A leucine on a helix of the target, a bacterial RNA-binding S4 domain protein, lay where all three binding loops (CDRs) of a nanobody met. Beside it were a hydrophobic patch and a strand rich in glutamate. Every structure and every effect on binding described here was computed, not measured.

Target sequence: METDPNERDAKPLRLDHFLKLAGFVDTGGQAKMLIQSGEVLVNGQLETRRRRQLQPGDVIQLGEYEASVELEEDDEDDSE

Starting nanobody: DVQLVESGGGLVQAGGSLRLSCAASGFLSEDDYLYWGRQAPGKGREWVSFITNAGGYIAYASSVKGRFTISRDNAKNTLYLQMNNLKPEDTALYYCAKGDDYDDTIIFSWGQGTQVTVSS

The two are predicted to dock like this:
Amino acid sequence: METDPNERDAKPLRLDHFLKLAGFVDTGGQAKMLIQSGEVLVNGQLETRRRRQLQPGDVIQLGEYEASVELEEDDEDDSE
Amino acid sequence: DVQLVESGGGLVQAGGSLRLSCAASGFLSEDDYLYWGRQAPGKGREWVSFITNAGGYIAYASSVKGRFTISRDNAKNTLYLQMNNLKPEDTALYYCAKGDDYDDTIIFSWGQGTQVTVSS
């Protein structure tokens, strides 16, 4: 019985949320400024869109700092 | 009001492993972020890893990628950090936190921390 189908929707991890969570900035406005100033690379490419949705396998670079994104306990059974 | 209690720290030789636990008492919202950080003596606080409660997105600092694994057990309301191939540079007070996204900021509730010391 499906009581709440919306509980299955994954909330995408946005680049600006990542910067706040990792402690590089305190606010969404600061995240926007950092991203739009060209300080952030995703997978080695400049990213200026603050709402860029991060995917498993993405690597974020800011200066000498680097971080990676994964998905919790993904179903590794690619039945394809 | 959430209380966070870390455990599992200790003294370990380089190359060794430890598993940290963070027991949360109280309610964790779907909008919460579950977080591991660390602070070595004389250094600032450093983010290690987090997991989003909704959707299960995980992020790691590159200094720990491939060596540390964040996980959780929702039935026990517990966050874990499995630390493998430990290095002396990993020596720090490790703390967990709950992040709450509030009014364009994130408000953290921190645990007390558990000491990890890696000898060469």

Residues are numbered sequentially along each chain, without an antibody scheme. That leucine, Leu21, formed the patch with the target's Leu13, Phe18 and Ala22, against which the binder laid Trp47 and Phe50. The binder's Gly56, Ile58, Tyr60 and Ser62 made backbone hydrogen bonds to the target's Glu72, Glu70, Ser68 and Glu66, respectively. Each variant was made from, and compared with, the current lead, initially this starting design.

Tyr33Asp+Gly56Met was predicted to destabilize the complex. In CDR1, Asp33 still touched the target's Leu21, and in CDR2, Met56 kept the backbone bond to Glu72 but added no packing. Elsewhere, the binder's Tyr35 lost its hydrogen bond to Leu21 and Arg72 its salt bridge to Glu72. New contacts with the target's Ala22 and Asp26 apparently did not compensate.

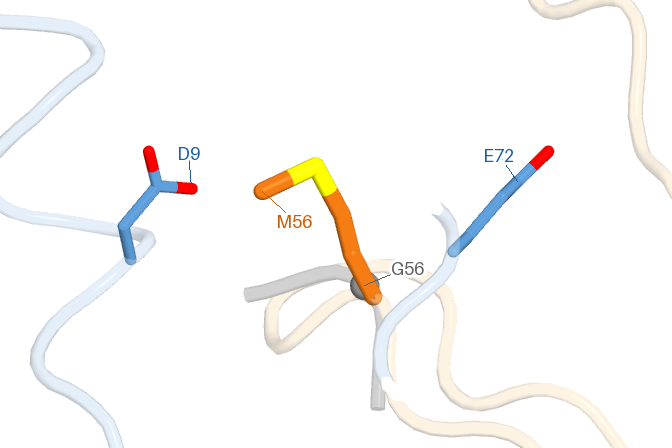
Gly56Met near the target's Asp9 and Glu72, with the old side chain gray, the new one orange and target residues blue. Throughout, dashed lines are the polar contacts of just the one model drawn; the text goes by what most predictions agree on, which may be fewer bonds.

Ile58Leu was predicted to be damaging. Leucine kept the backbone bond to the target's Glu70 and the packing against Glu70 and Glu72, and also reached Leu71, while the binder's Arg72 stopped packing against Glu72. Isoleucine's branched beta carbon generally suits extended backbones, but the contacts gave no clear explanation.

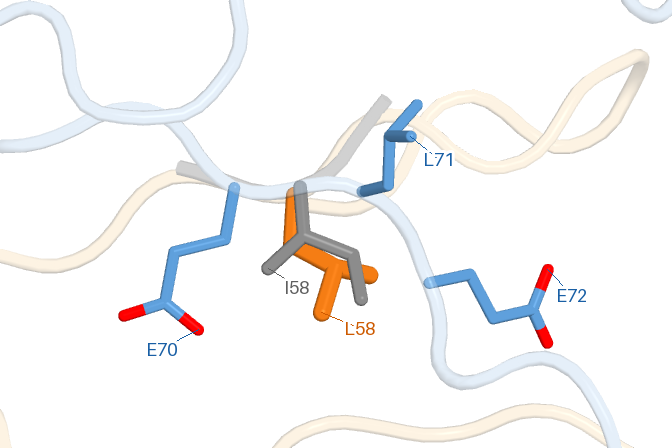
Ile58Leu beside the target's Glu70, Leu71 and Glu72.

Tyr57Phe+Thr105Val was predicted to be tolerated, without benefit, and was not kept. Lacking the hydroxyl, residue 57 still lay against the target's Leu13 and Leu71 but left Pro12. In CDR3, valine packed against the target's Thr27, where threonine had only grazed Lys20 and Asp26. The changes may have offset each other, or each may have mattered little.

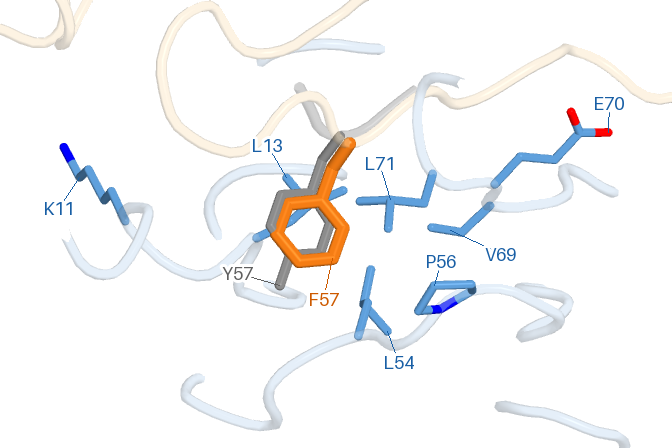
Tyr57Phe among target residues including Leu13, Val69 and Leu71.

For Tyr33His+Gly55Asn, the prediction was essentially no change, and the current lead stayed. Histidine preserved the packing of a ring against the target's Leu21. Asparagine hydrogen-bonded to the backbone of the target's Lys11, which glycine had scarcely reached. Such a bond replaces one to water, which may explain the lack of gain.

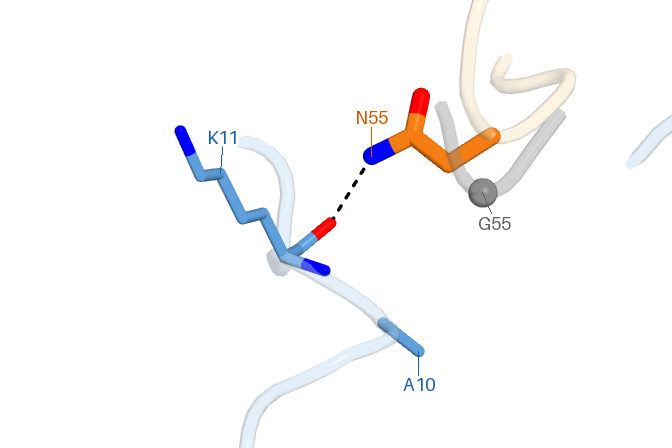
Gly55Asn beside the target's Ala10 and Lys11.

Asp103Tyr was predicted to stabilize the complex and became the current lead. Neither side chain at this CDR3 position held a steady contact with the target. However, the binder's Tyr33 now packed against the target's His17, and Asp101 hydrogen-bonded to that histidine. The benefit was probably indirect, through a shift in the loop or the removal of a negative charge near an acidic target.

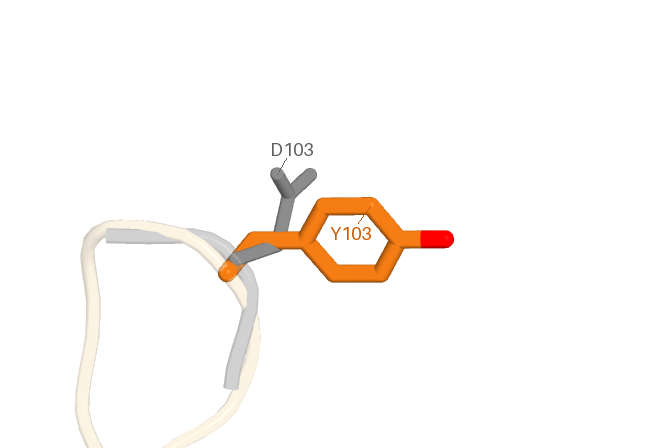
Asp103Tyr, with no target residue close enough to draw.

Asp101Glu+Thr105Val was predicted to be neutral and was not carried forward. The longer glutamate kept the bond to the target's His17 and added a salt bridge to Lys20. Valine, having no hydroxyl, exchanged a hydrogen bond to the target's Asp26 backbone for packing against Thr27. The binder's Tyr33 also lost hold of His17, so gains and losses plausibly balanced.

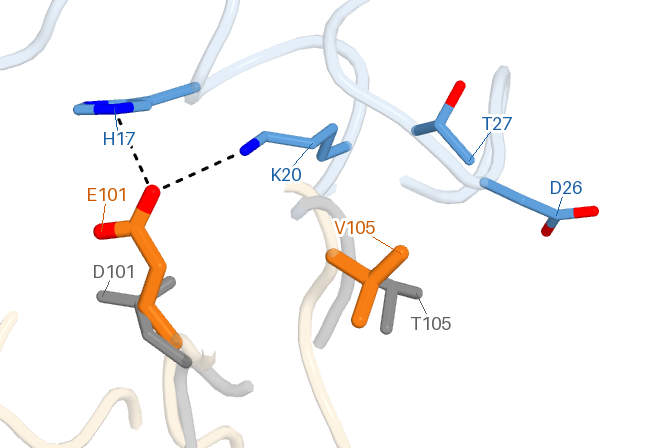
Asp101Glu+Thr105Val with the target's His17, Lys20, Asp26 and Thr27.

Ile58Leu, now in the presence of Tyr103, was again predicted to destabilize the complex. Leucine added the target's Leu71 to isoleucine's contacts, and nothing was lost elsewhere. The contacts left the penalty unexplained: touching more of the target did not ensure a better fit.

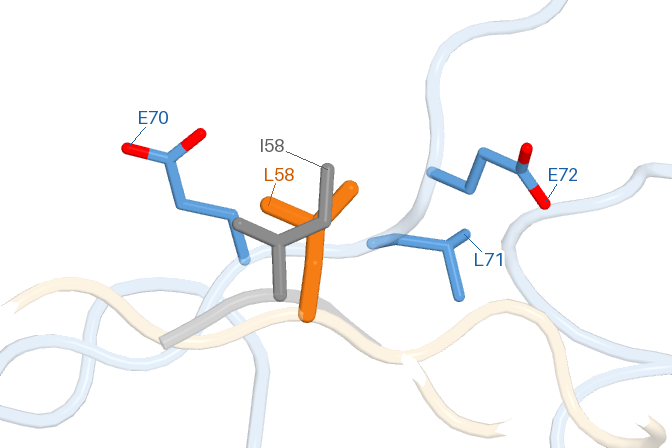
Ile58Leu against Glu70, Leu71 and Glu72 of the target.

Ile58His was predicted to be severely damaging. Isoleucine had bonded to the backbone of the target's Glu70 and rested against Glu70 and Glu72, whereas the histidine variant could not be placed on the target reliably. A flat, polar ring may have disturbed the strand pairing, although no dependable structure was available to show this.

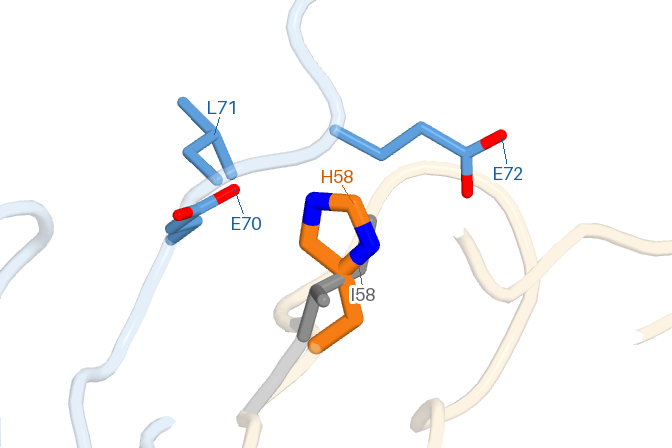
Ile58His with the target's Glu70, Leu71 and Glu72.

Gly55Tyr was predicted to destabilize the complex. The ring packed against the target's Ala10, which glycine had only brushed, but the binder's Asp104 lost its packing against the target's Thr27. Since asparagine had been accommodated here in a double mutant, bulk seemed a likelier cause than a strict need for glycine.

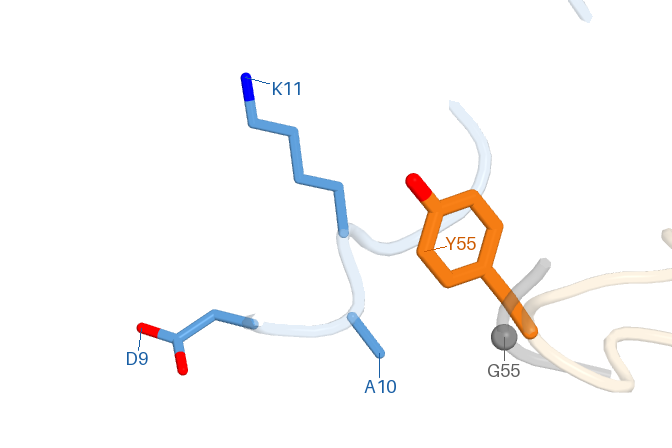
Gly55Tyr near the target's Asp9, Ala10 and Lys11.

The pair Tyr57Phe+Ile58Met was predicted to be damaging. Phenylalanine gave up the target's Pro12 and gained Pro56 and Val69, while methionine reproduced isoleucine's contacts. The binder's Asp101 gained a salt bridge to Lys20, but its Ile51 and Arg72 both stopped packing against the target's Glu72. Earlier results cast more suspicion on the flexible methionine, though this variant did not isolate it.

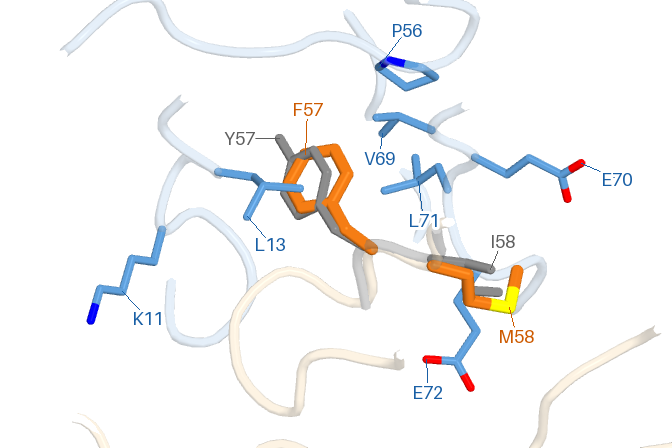
Tyr57Phe+Ile58Met among target residues including Leu13, Pro56, Val69 and Glu72.

Gly56His+Tyr57Ile was predicted to destabilize the complex greatly. The backbone bond from residue 56 survived, but isoleucine reached only the target's Leu13, where tyrosine had spanned Pro12, Leu13 and Leu71. The binder's Arg72 also lost its salt bridge to Glu72, as it had in the other variant replacing Gly56. Both the missing ring and crowding at position 56 may have contributed.

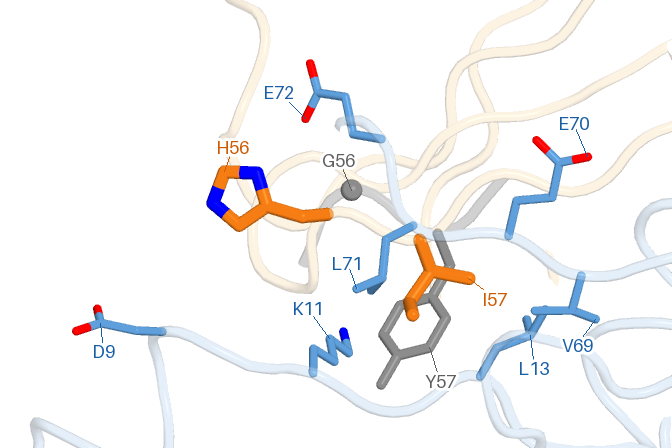
Gly56His+Tyr57Ile near target residues including Leu13, Leu71 and Glu72.

Tyr35Glu+Phe108Tyr was predicted to be advantageous, and both mutations joined Tyr103 in the current lead. Tyr35 had hydrogen-bonded to the backbone of the target's Leu21, whereas glutamate hardly reached that residue. Phe108 had skimmed Leu21, and tyrosine made similarly faint contact with Lys20 and Leu21. These contacts did not explain the gain, and neither mutation could be credited alone.

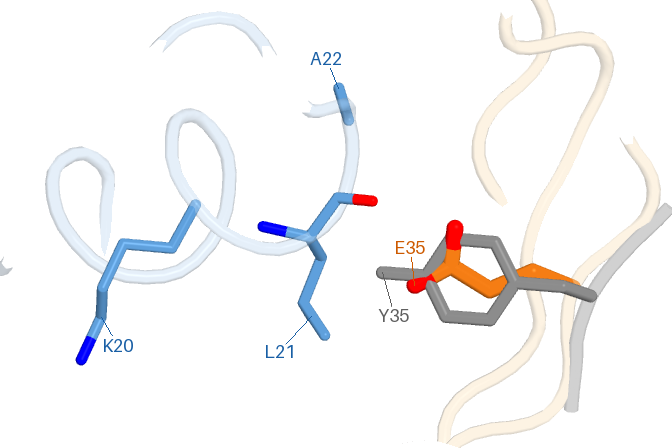
Tyr35Glu beside the target's Lys20, Leu21 and Ala22.

Severe damage was predicted for Phe50Trp+Asp101Leu. Tryptophan touched the same target residues as phenylalanine, Leu13, Phe18 and Leu21, but its larger ring may have fitted poorly. Leucine could not maintain Asp101's salt bridge to the target's Lys11, present in the current lead, or its hydrogen bond to His17. The binder's Tyr33, Tyr57 and Asp104 also lost contacts with Lys11, Pro12 and Thr27, respectively.

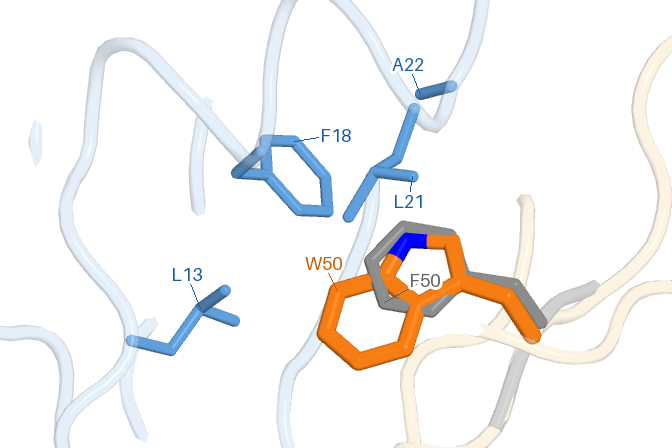
Phe50Trp against the target's Leu13, Phe18, Leu21 and Ala22.

Ile58Leu, made this time alongside Glu35 and Tyr108, was predicted to be tolerated but brought no gain, so isoleucine stayed. Once more, leucine kept the existing contacts and added the target's Leu71. Its cost evidently depended on the rest of the binder, in a way these contacts did not reveal.

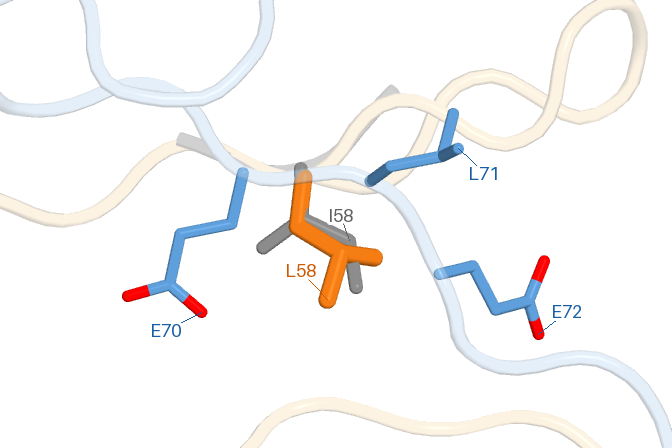
Ile58Leu next to the target's Glu70, Leu71 and Glu72.

Ile107Val was predicted to leave stability about the same and was not adopted. Neither residue engaged the target steadily. Removing a methyl group while preserving beta branching probably changed little in this part of CDR3.

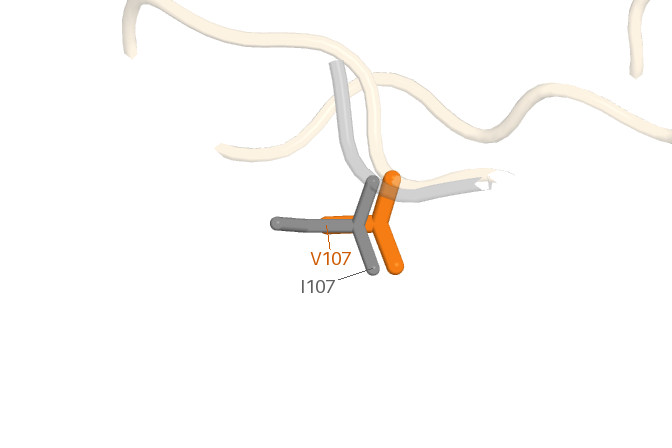
Ile107Val, with no target residue near enough to appear.

Tyr33Glu+Ile58Lys was predicted to be highly damaging. Glu33 replaced a hydrogen bond to the target's Lys11 with a salt bridge but lost the packing against His17. Lys58 kept its backbone bond, stopped packing against the target's Glu70, and formed no salt bridge with either nearby glutamate. The binder's Arg72 also lost its bridge to Glu72. Charges that looked complementary apparently could not replace the lost contacts, even with new bonds elsewhere to the target's Lys20.

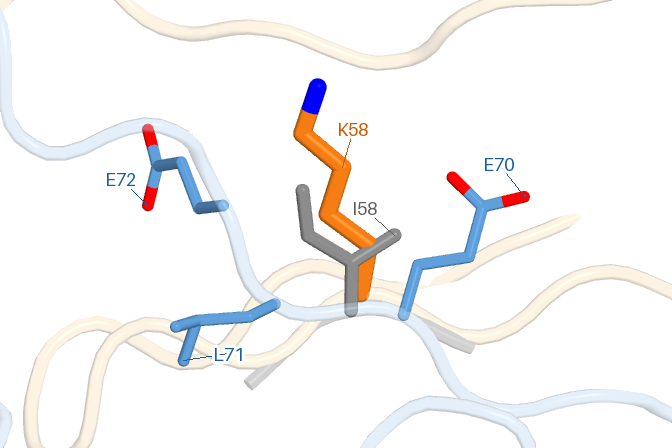
Ile58Lys beside the target's Glu70, Leu71 and Glu72.

Phe50Trp+Ala54Glu was predicted to destabilize the complex strongly. Alanine had lightly touched the target's Lys11, and glutamate found no lasting partner. Tryptophan kept phenylalanine's contacts, yet the binder's Tyr33, Tyr57 and Asp104 suffered the same losses as in the earlier Trp50 variant. This recurrence suggested that the larger ring displaced the surrounding interface, although it was never tested alone.

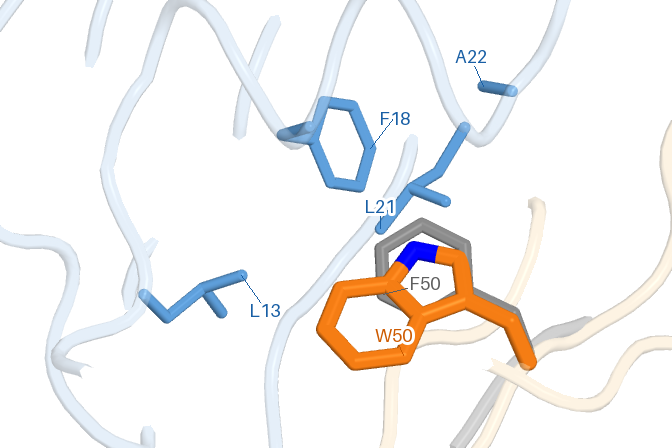
Phe50Trp among Leu13, Phe18, Leu21 and Ala22 of the target.

Asn53Leu+Asp100Arg was predicted to be advantageous and was carried forward. Neither position contacted the target steadily before or after, and the binder's Asp101 lost its salt bridge to Lys11, so direct contacts offered no explanation. Replacing aspartate with arginine may have improved long-range attraction to the acidic target, but a contribution from Leu53 could not be excluded.

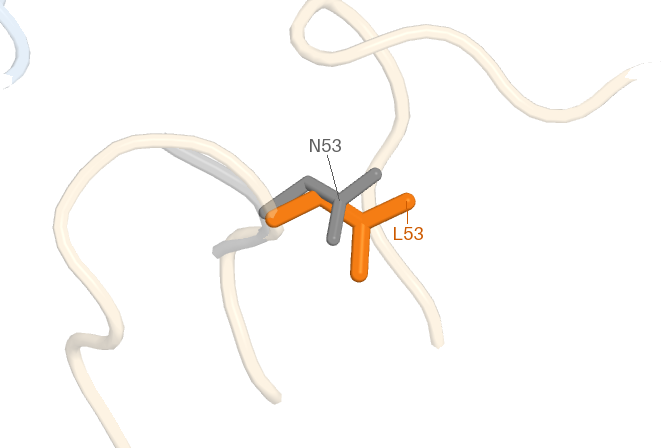
Asn53Leu, with no target residue within drawing range.

The best design overall was therefore Tyr35Glu+Asn53Leu+Asp100Arg+Asp103Tyr+Phe108Tyr. It was predicted to form a far more stable complex than the starting nanobody, and its interface was modelled with confidence.

Final nanobody: DVQLVESGGGLVQAGGSLRLSCAASGFLSEDDYLEWGRQAPGKGREWVSFITLAGGYIAYASSVKGRFTISRDNAKNTLYLQMNNLKPEDTALYYCAKGRDYYDTIIYSWGQGTQVTVSS

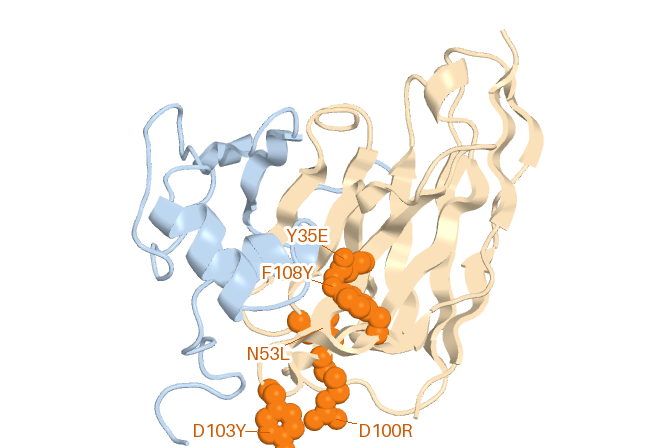
The whole final complex, with the target pale blue, the binder pale orange and side chains that differ from the start as orange spheres.

Against this target, the predictions favored preserving the central interface. The binder's Trp47 and Phe50 covered the hydrophobic patch, Tyr33 and Ile106 flanked the target's Leu21, and an aromatic ring at position 57 spanned Leu13 and Leu71. Gly56, Ile58, Tyr60 and Ser62 paired with the target's backbone, with isoleucine the most dependable choice at 58. Around these, the binder's Lys65 and Arg72 met the target's Glu70 and Glu72, Asp31 met Lys11, and Asp104 bonded to the backbone of Gly28 and Gly29.

The predictions disfavored tyrosine at binder position 55 and histidine at 58. They also disfavored variants carrying tryptophan at 50, an acid at 33, a large residue at 56, isoleucine at 57, or lysine or methionine at 58, although that evidence came from paired mutations. The favored changes lay at positions left with little or no direct target contact, and together they made the binder less negative while leaving its hydrophobic center and strand pairing in place.